The starting design is a 78-residue minibinder modelled with its N-terminal loop running alongside a stretch of target backbone, its first and third helices against the target's surface, and its C-terminal tail reaching further residues. The target is a cupin type-1 domain-containing protein from Polynucleobacter.

Target sequence: MKYFSLMQKIIALTFFSILTQQVYAQVTAKDFVVIKPDQVVWGDAPAGVKTAILYGDPNKPGMYVVRNIFPEGIMSSPHFHTQDRFVTVIKGTWYAGTDASWDPATTVGLPAGSMMFHPAGVVHFDGAIKGPTEIQIIGMGPVSTTPSYPNEPRFGKPHKLN

Starting binder sequence: MSKIVELTESETKAVKKLFKKLKKALKKSKDEDKVEKKFKKDLKKILKDFSNEFTKEQAERLFSLQLAANSGDFSFYV

Folding the sequences together gives this model.
């Protein structure tokens, strides 16, 4: 026995989601949010990368703030994003490559305090070489990522690909 | 009047402890769905003590992030 059709369930879920989004937007927009260093809760990513979402949701419309810690010698493999984003180096040195080579020798080292703008659709790879590196990413969601080499790991020890 | 919202010390410790357990379970298990069901239950339990909706959402997003990482979905890491 079915009390709701599929369409009625979809409409109800959509209506509820719209109402909750409106309430959260009003309350969140009025309050200050603080995350001190010892309050950051780190999740794990492959190859020992650590990641944290400090604000928002990269999969939804709106501003988000993410932090990543890359261990020594670990880099993202070549990829691009569907939306612009700003990368700020918080600690250590961030090595940025602007092609699909995955060759650390082609990178530019960016010390703590540096900012790099990553335009949507443009291939890059980046990570840590000497010592771990922490970065913060600010952007507008929704955002997705396309690897240049789907059969390579998203994070790992780089090796020249082209 | 606007307030300052942040994780309390106890909320931070609770989330960190749960993530350590989740990481260990994912490394040992061949059945991710079973681990997910258990940790959703454990997450719901600790959220009862959380102070506001922002800190609950923070914990839920971090849990989802860890499951996505384990399944190979990296669309929102970088």
């Amino acid at each position: 026995m079915k009390y709701f059709s599929l369409m009625q369930k979809i409409i109800a879920l959509t209506f509820f989601s719209i109402l909750t989004q409106q309430v959260y937007a009003q309350v969140t927009a009025k309050d200050f949010v603080v995350i001190k260093p010892d309050q950051v809760v780190w999740g794990d990513a492959p190859a020992g990368v650590k990641t944290a979402i400090l604000y928002g949701d990269p999969n939804k419309p709106g501003m988000y703030v993410v932090r990543n810690i890359f261990p020594e010698g670990i880099m993202s493999s070549p990829h691009f994003h569907t939306q612009d984003r700003f990368v700020t180096v918080i600690k250590g040195t961030w090595y940025a490559g602007t092609d699909a080579s995955w060759d650390p020798a082609t990178t530019v080292g960016l010390p703590a305090g540096s900012m790099m703008f990553h335009p949507a659709g443009v291939v890059h790879f980046d990570g840590a070489i000497k010592g771990p590196t922490e970065i913060q990413i600010i952007g507008m969601g929704p955002v997705s990522t396309t690897p240049s080499y789907p059969n390579e790991p998203r994070f790992g020890k780089p090796h020249k690909l082209n | 009047m606007s307030k300052i919202v942040e994780l309390t010390e106890s909320e931070t410790k609770a989330v960190k402890k749960l993530f350590k357990k989740l990481k260990k379970a994912l490394k040992k298990s061949k059945d991710e769905d079973k681990v997910e069901k258990k940790f959703k239950k454990d997450l719901k339990k600790i959220l009862k003590d959380f102070s506001n909706e922002f800190t609950k959402e923070q914990a839920e997003r971090l849990f989802s992030l860890q499951l996505a990482a384990n399944s190979g979905d990296f669309s929102f890491y970088v």

All structures and binding effects described here are computed, and none is measured. Target residues are always labelled as such; other residues belong to the binder. Each candidate is built on the best design so far, the incumbent, and compared with it.

E6Y/E57G is predicted to make the design bind worse. In the N-terminal loop, E6 lies against target V34 and hydrogen-bonds to target Q39, whereas E57 in helix 3 only grazes the target. The candidate cannot be placed reliably, so loss of the E6 bond is only a possible cause. The starting design stays.

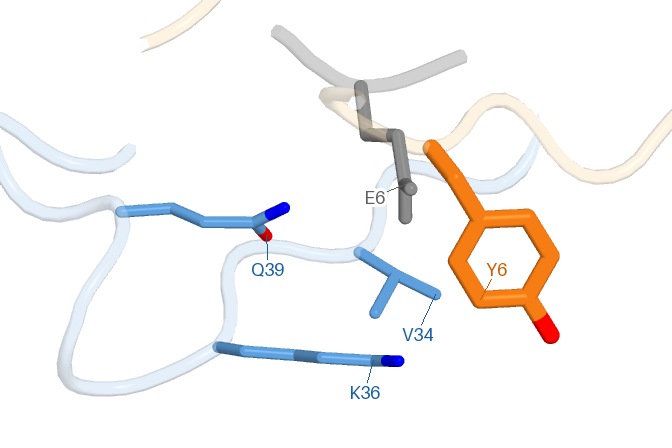
E6Y is shown near target V34, K36 and Q39, with the old side chain gray, the new one orange and target residues blue. Only one of the repeated predictions is pictured each time, with dashes for its possible hydrogen bonds; some don't hold up in repeat predictions, and the text doesn't count them.

Checked in silico, V5I/L62N looks like an upgrade. I5 keeps valine's backbone hydrogen bonds to target F32 and V34. In helix 3, L62 rested against target V41, while N62 meets target I53 and hydrogen-bonds to its backbone. An amide satisfying an exposed backbone group plausibly helps, although neither replacement is tested alone. Both are carried forward.

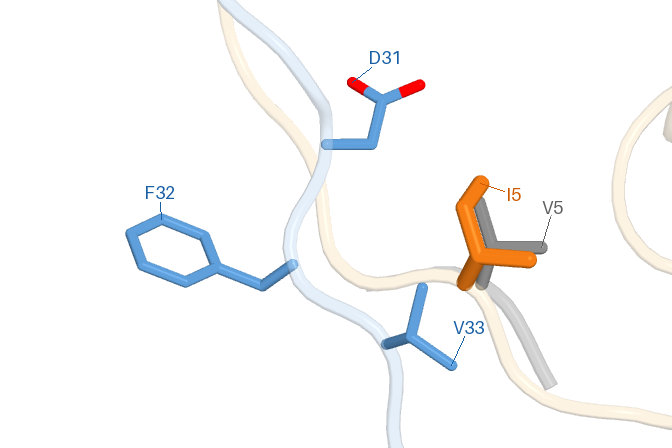
V5I is shown beside target D31, F32 and V33.

The predicted outcome of I5Q/F54V/R61Q is a greatly destabilized complex. In the incumbent, I5 contacts target D31, F54 covers target V33 and Y55, and R61 hydrogen-bonds to the backbone of target G56. No dependable pose emerges for the candidate; reduced hydrophobic bulk at positions 5 and 54 may contribute. It is discarded.

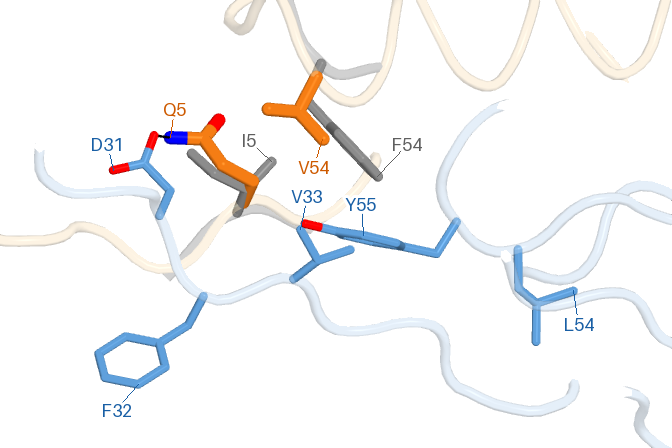
I5Q/F54V is shown with target D31, F32, V33, L54 and Y55.

S2G/R61I/Y77P is expected to improve binding. G2 gives up serine's hydrogen bond to the backbone of target K30, and I61 trades arginine's bond for contact with target I53, still touching target D57. In the tail, Y77 engaged target R85 and F155, whereas P77 lies against target P58. Nonpolar contact and a stiffer tail may outweigh the lost hydrogen bonds. All three replacements are kept.

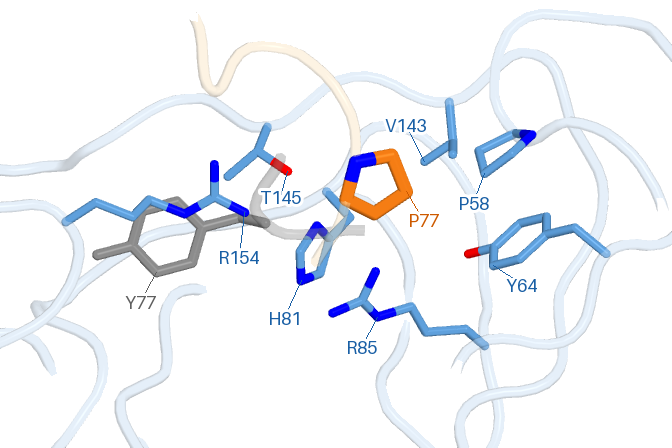
Y77P is shown among target residues including P58, Y64 and R85.

In the model, T55L/N70F appears to be another upgrade. Neither helix 3 position had a persistent contact before; now L55 brushes target V33, and F70 brushes target D44 and P46. Such light contacts explain little, and the benefit may be partly indirect, since F54 gains target T28 and A29. This candidate becomes the incumbent.

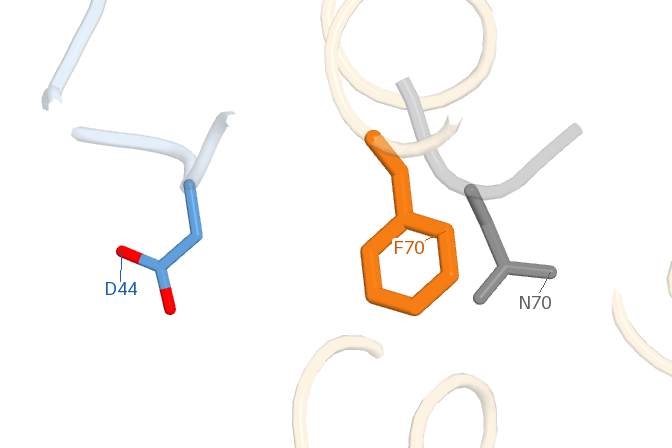
N70F is shown next to target D44.

V15L/K23G, in helix 1, is computed to stabilize the complex. L15 keeps valine's contact with target V41 using a larger side chain. G23 loses lysine's salt bridge to target D44, but also its proximity to the positive target K50, and K27 takes over the bridge. Retaining the attraction with less repulsion is one reasonable interpretation. Both replacements are retained.

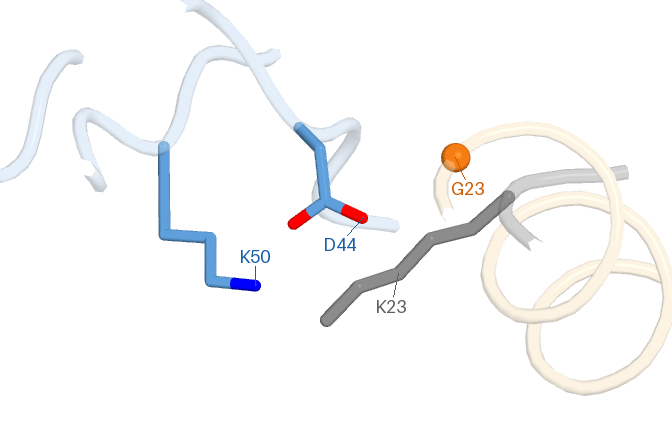
K23G is shown with target D44 and K50.

L18F/F74P makes essentially no difference to predicted binding. Position 18 in helix 1 has no lasting target contact with either side chain. In the tail, F74 only skims target R154, while P74 forms a backbone hydrogen bond with target T145. Contacts lost by F54 and I61 may offset this, and the incumbent stands.

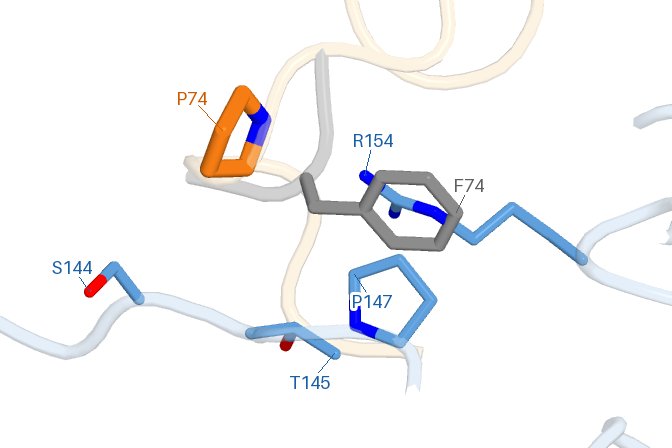
F74P is shown near target S144, T145, P147 and R154.

Evaluated computationally, Q66M/F74D looks neutral and is not adopted. In helix 3, M66 extends glutamine's contact with target G43 to target D44. D74 makes the same bond to target T145 as proline did, suggesting that this backbone interaction needs no particular side chain.

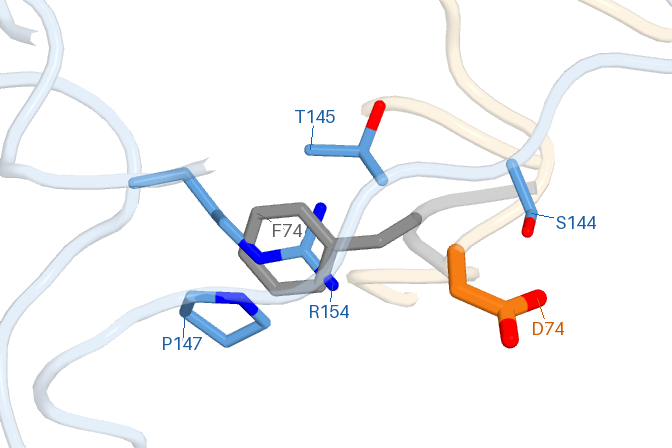
F74D is shown near target S144, T145, P147 and R154.

Q66M/F74P leaves the modelled stability about unchanged. Methionine again reaches target D44 and proline bonds to target T145, but F54 loses target V27, T28 and A29. Gains in one region may be paid for in another, and the incumbent remains.

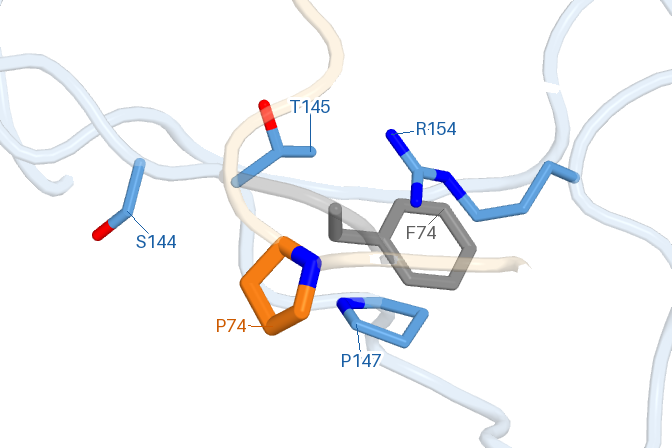
F74P is shown with target residues including T145 and R154.

With T12V/F74P, the design is predicted to bind much as before. V12 in helix 1 sits against target Q39 as the similarly shaped threonine did, so the hydroxyl seems dispensable. P74 repeats its backbone bond, while L7 loses its own to target Q39. Neither replacement is kept.

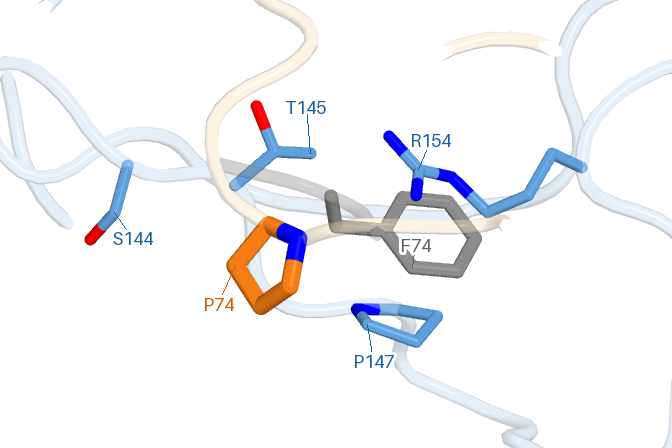
F74P is shown beside target S144, T145, P147 and R154.

In silico, I5E/F70I looks like a downgrade and is set aside. E5 preserves the backbone pairing but loses isoleucine's contact with target V33 and brings a negative charge near target D31. F70, which in the incumbent spans target D44, A45 and P46, gives way to an isoleucine reaching only the first of these. Repulsion, reduced coverage or both could be responsible.

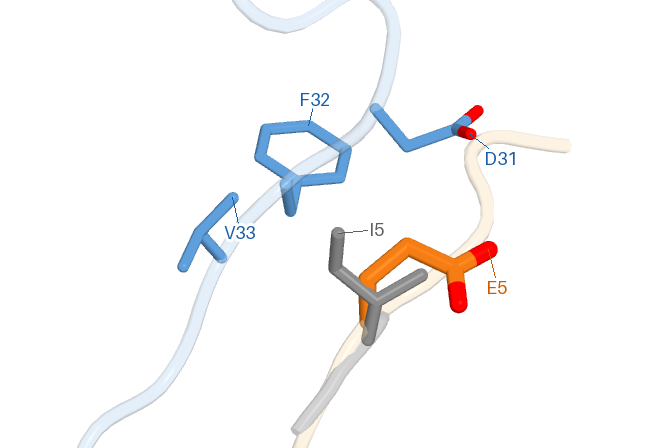
I5E is shown beside target D31, F32 and V33.

The computed outcome of L65S/F74P is a complex of similar stability. L65 in helix 3 rests on target T51 and I53, whereas the small, polar serine scarcely reaches the latter. P74 again bonds to target T145. The contacts do not explain why losing the leucine costs so little. The incumbent is retained.

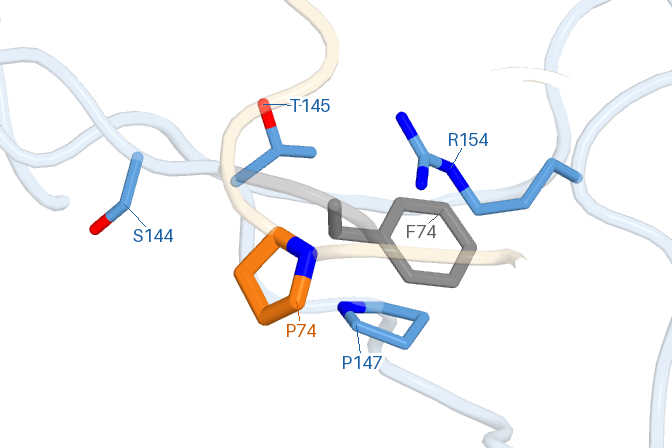
F74P is shown with nearby target residues, among them T145 and P147.

K16Y/P77R is predicted to weaken binding. K16 in helix 1 hydrogen-bonds to the backbone of target D38 and leans on target V41; tyrosine only grazes target V41 and W42. P77, seated against target P58 and Y64, becomes an arginine with scattered, glancing contacts. Both replacements seem to exchange a defined interaction for loose ones, and neither is kept.

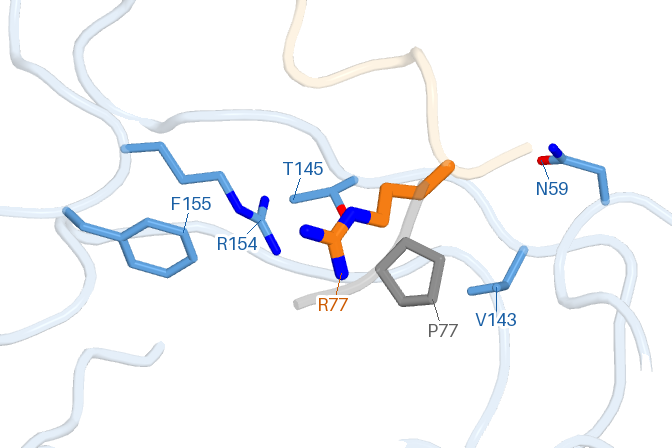
P77R is shown near target N59, V143, T145, R154 and F155, with the old binder laid onto the new pose.

By computation, D42E/Q66M/F74P looks like neither a gain nor a loss. Position 42 in helix 2 holds no stable target contact before or after. M66 and P74 reproduce their earlier contacts, with the same losses at F54, so the incumbent stays.

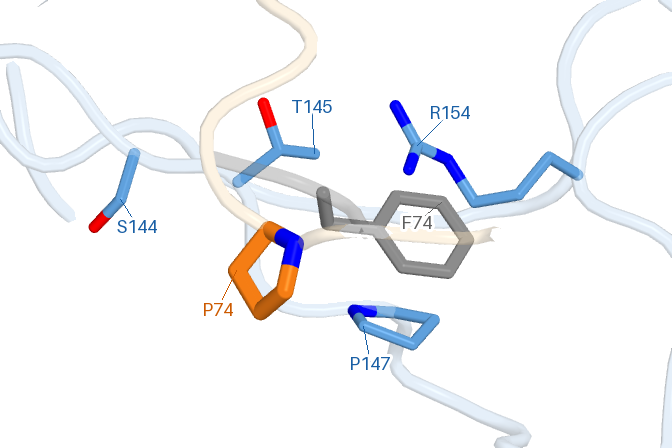
F74P is shown alongside target S144, T145, P147 and R154.

E6D/F76Y leaves the predicted complex about as stable and is not carried forward. The shorter D6 loses the salt bridge to target K36 but keeps target V34 and the hydrogen bond to target Q39, suggesting that the bridge is expendable. In the tail, Y76 shifts a backbone hydrogen bond from target R154 to target T145 and lies against target R154 and F155.

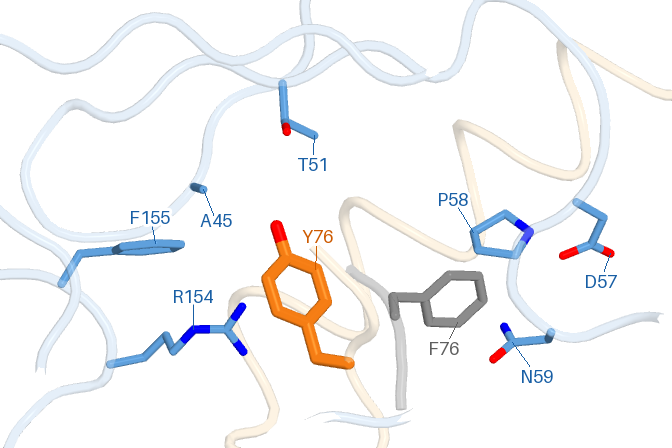
F76Y is shown among target residues including P58, R154 and F155.

K3M/F74W is expected to leave binding much the same. M3 preserves lysine's backbone pairing with target F32. The large W74 ring reaches target H79, T145, P147 and R154, far more than phenylalanine did, but K27 and F70 lose packing against target D44, perhaps cancelling the gain. The incumbent holds.

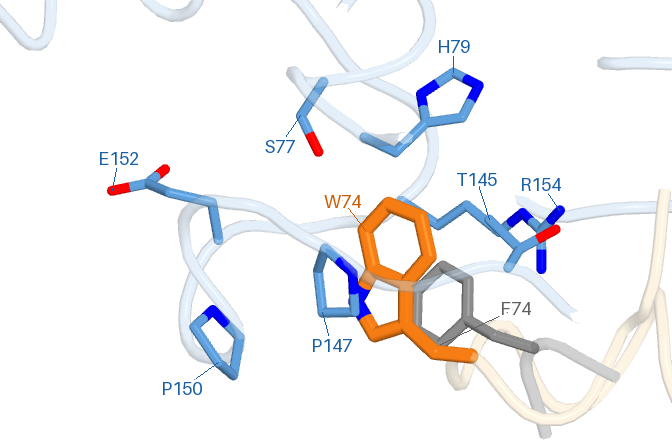
F74W is shown among target residues including H79, T145, P147 and R154.

Checked in silico, K3Q/I4F looks level with the incumbent and is not adopted. Q3 also maintains the backbone pairing, which suggests that the side chain there matters little. F4 adds target F32 to isoleucine's contact with target V34, without evident benefit.

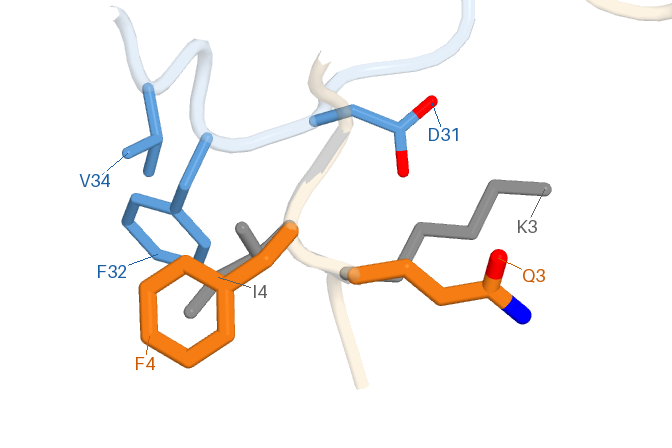
K3Q/I4F is shown beside target D31, F32 and V34.

The best design overall carries S2G/V5I/V15L/K23G/T55L/R61I/L62N/N70F/Y77P. It is predicted to bind far better than the starting design, with a confidently modelled interface.

Final binder sequence: MGKIIELTESETKALKKLFKKLGKALKKSKDEDKVEKKFKKDLKKILKDFSNEFLKEQAEINFSLQLAAFSGDFSFPV

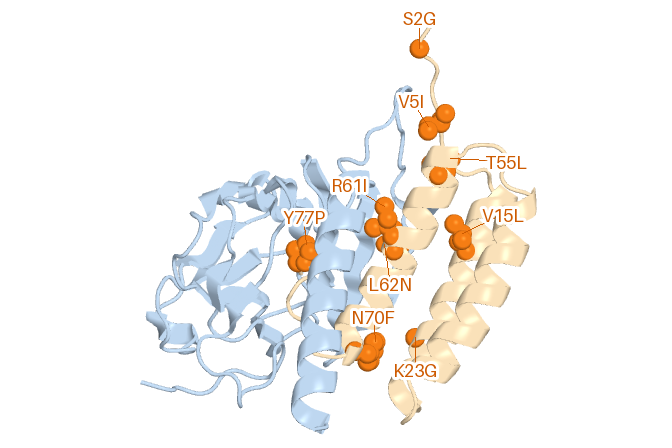
The final complex is shown with the target pale blue, the binder pale orange and side chains that differ from the start as orange spheres.

The predictions favor a binder that pairs its N-terminal backbone with target F32 and V34, with a hydrophobic residue at position 5 and an acidic one at position 6 bonding to target Q39. In helix 1, they favor nonpolar L15 and F19 around target V41, K16 at the backbone of target D38, and a lysine at position 27 to meet target D44. In helix 3, the preferred arrangement has aromatic rings at positions 54 and 70, isoleucine at 61 and an asparagine at 62 bonding to the backbone of target I53; in the tail, P77 sits against target P58 and Y64. Because replacements came in groups, these individual preferences remain inferences.

The predictions disfavor combinations that put a polar or acidic residue at position 5, shrink F54 or F70, or place tyrosine at 6 or 16 or arginine at 77. Positions 3, 66 and 74 tolerate the alternatives tried, but added contact there brings no computed gain in binding.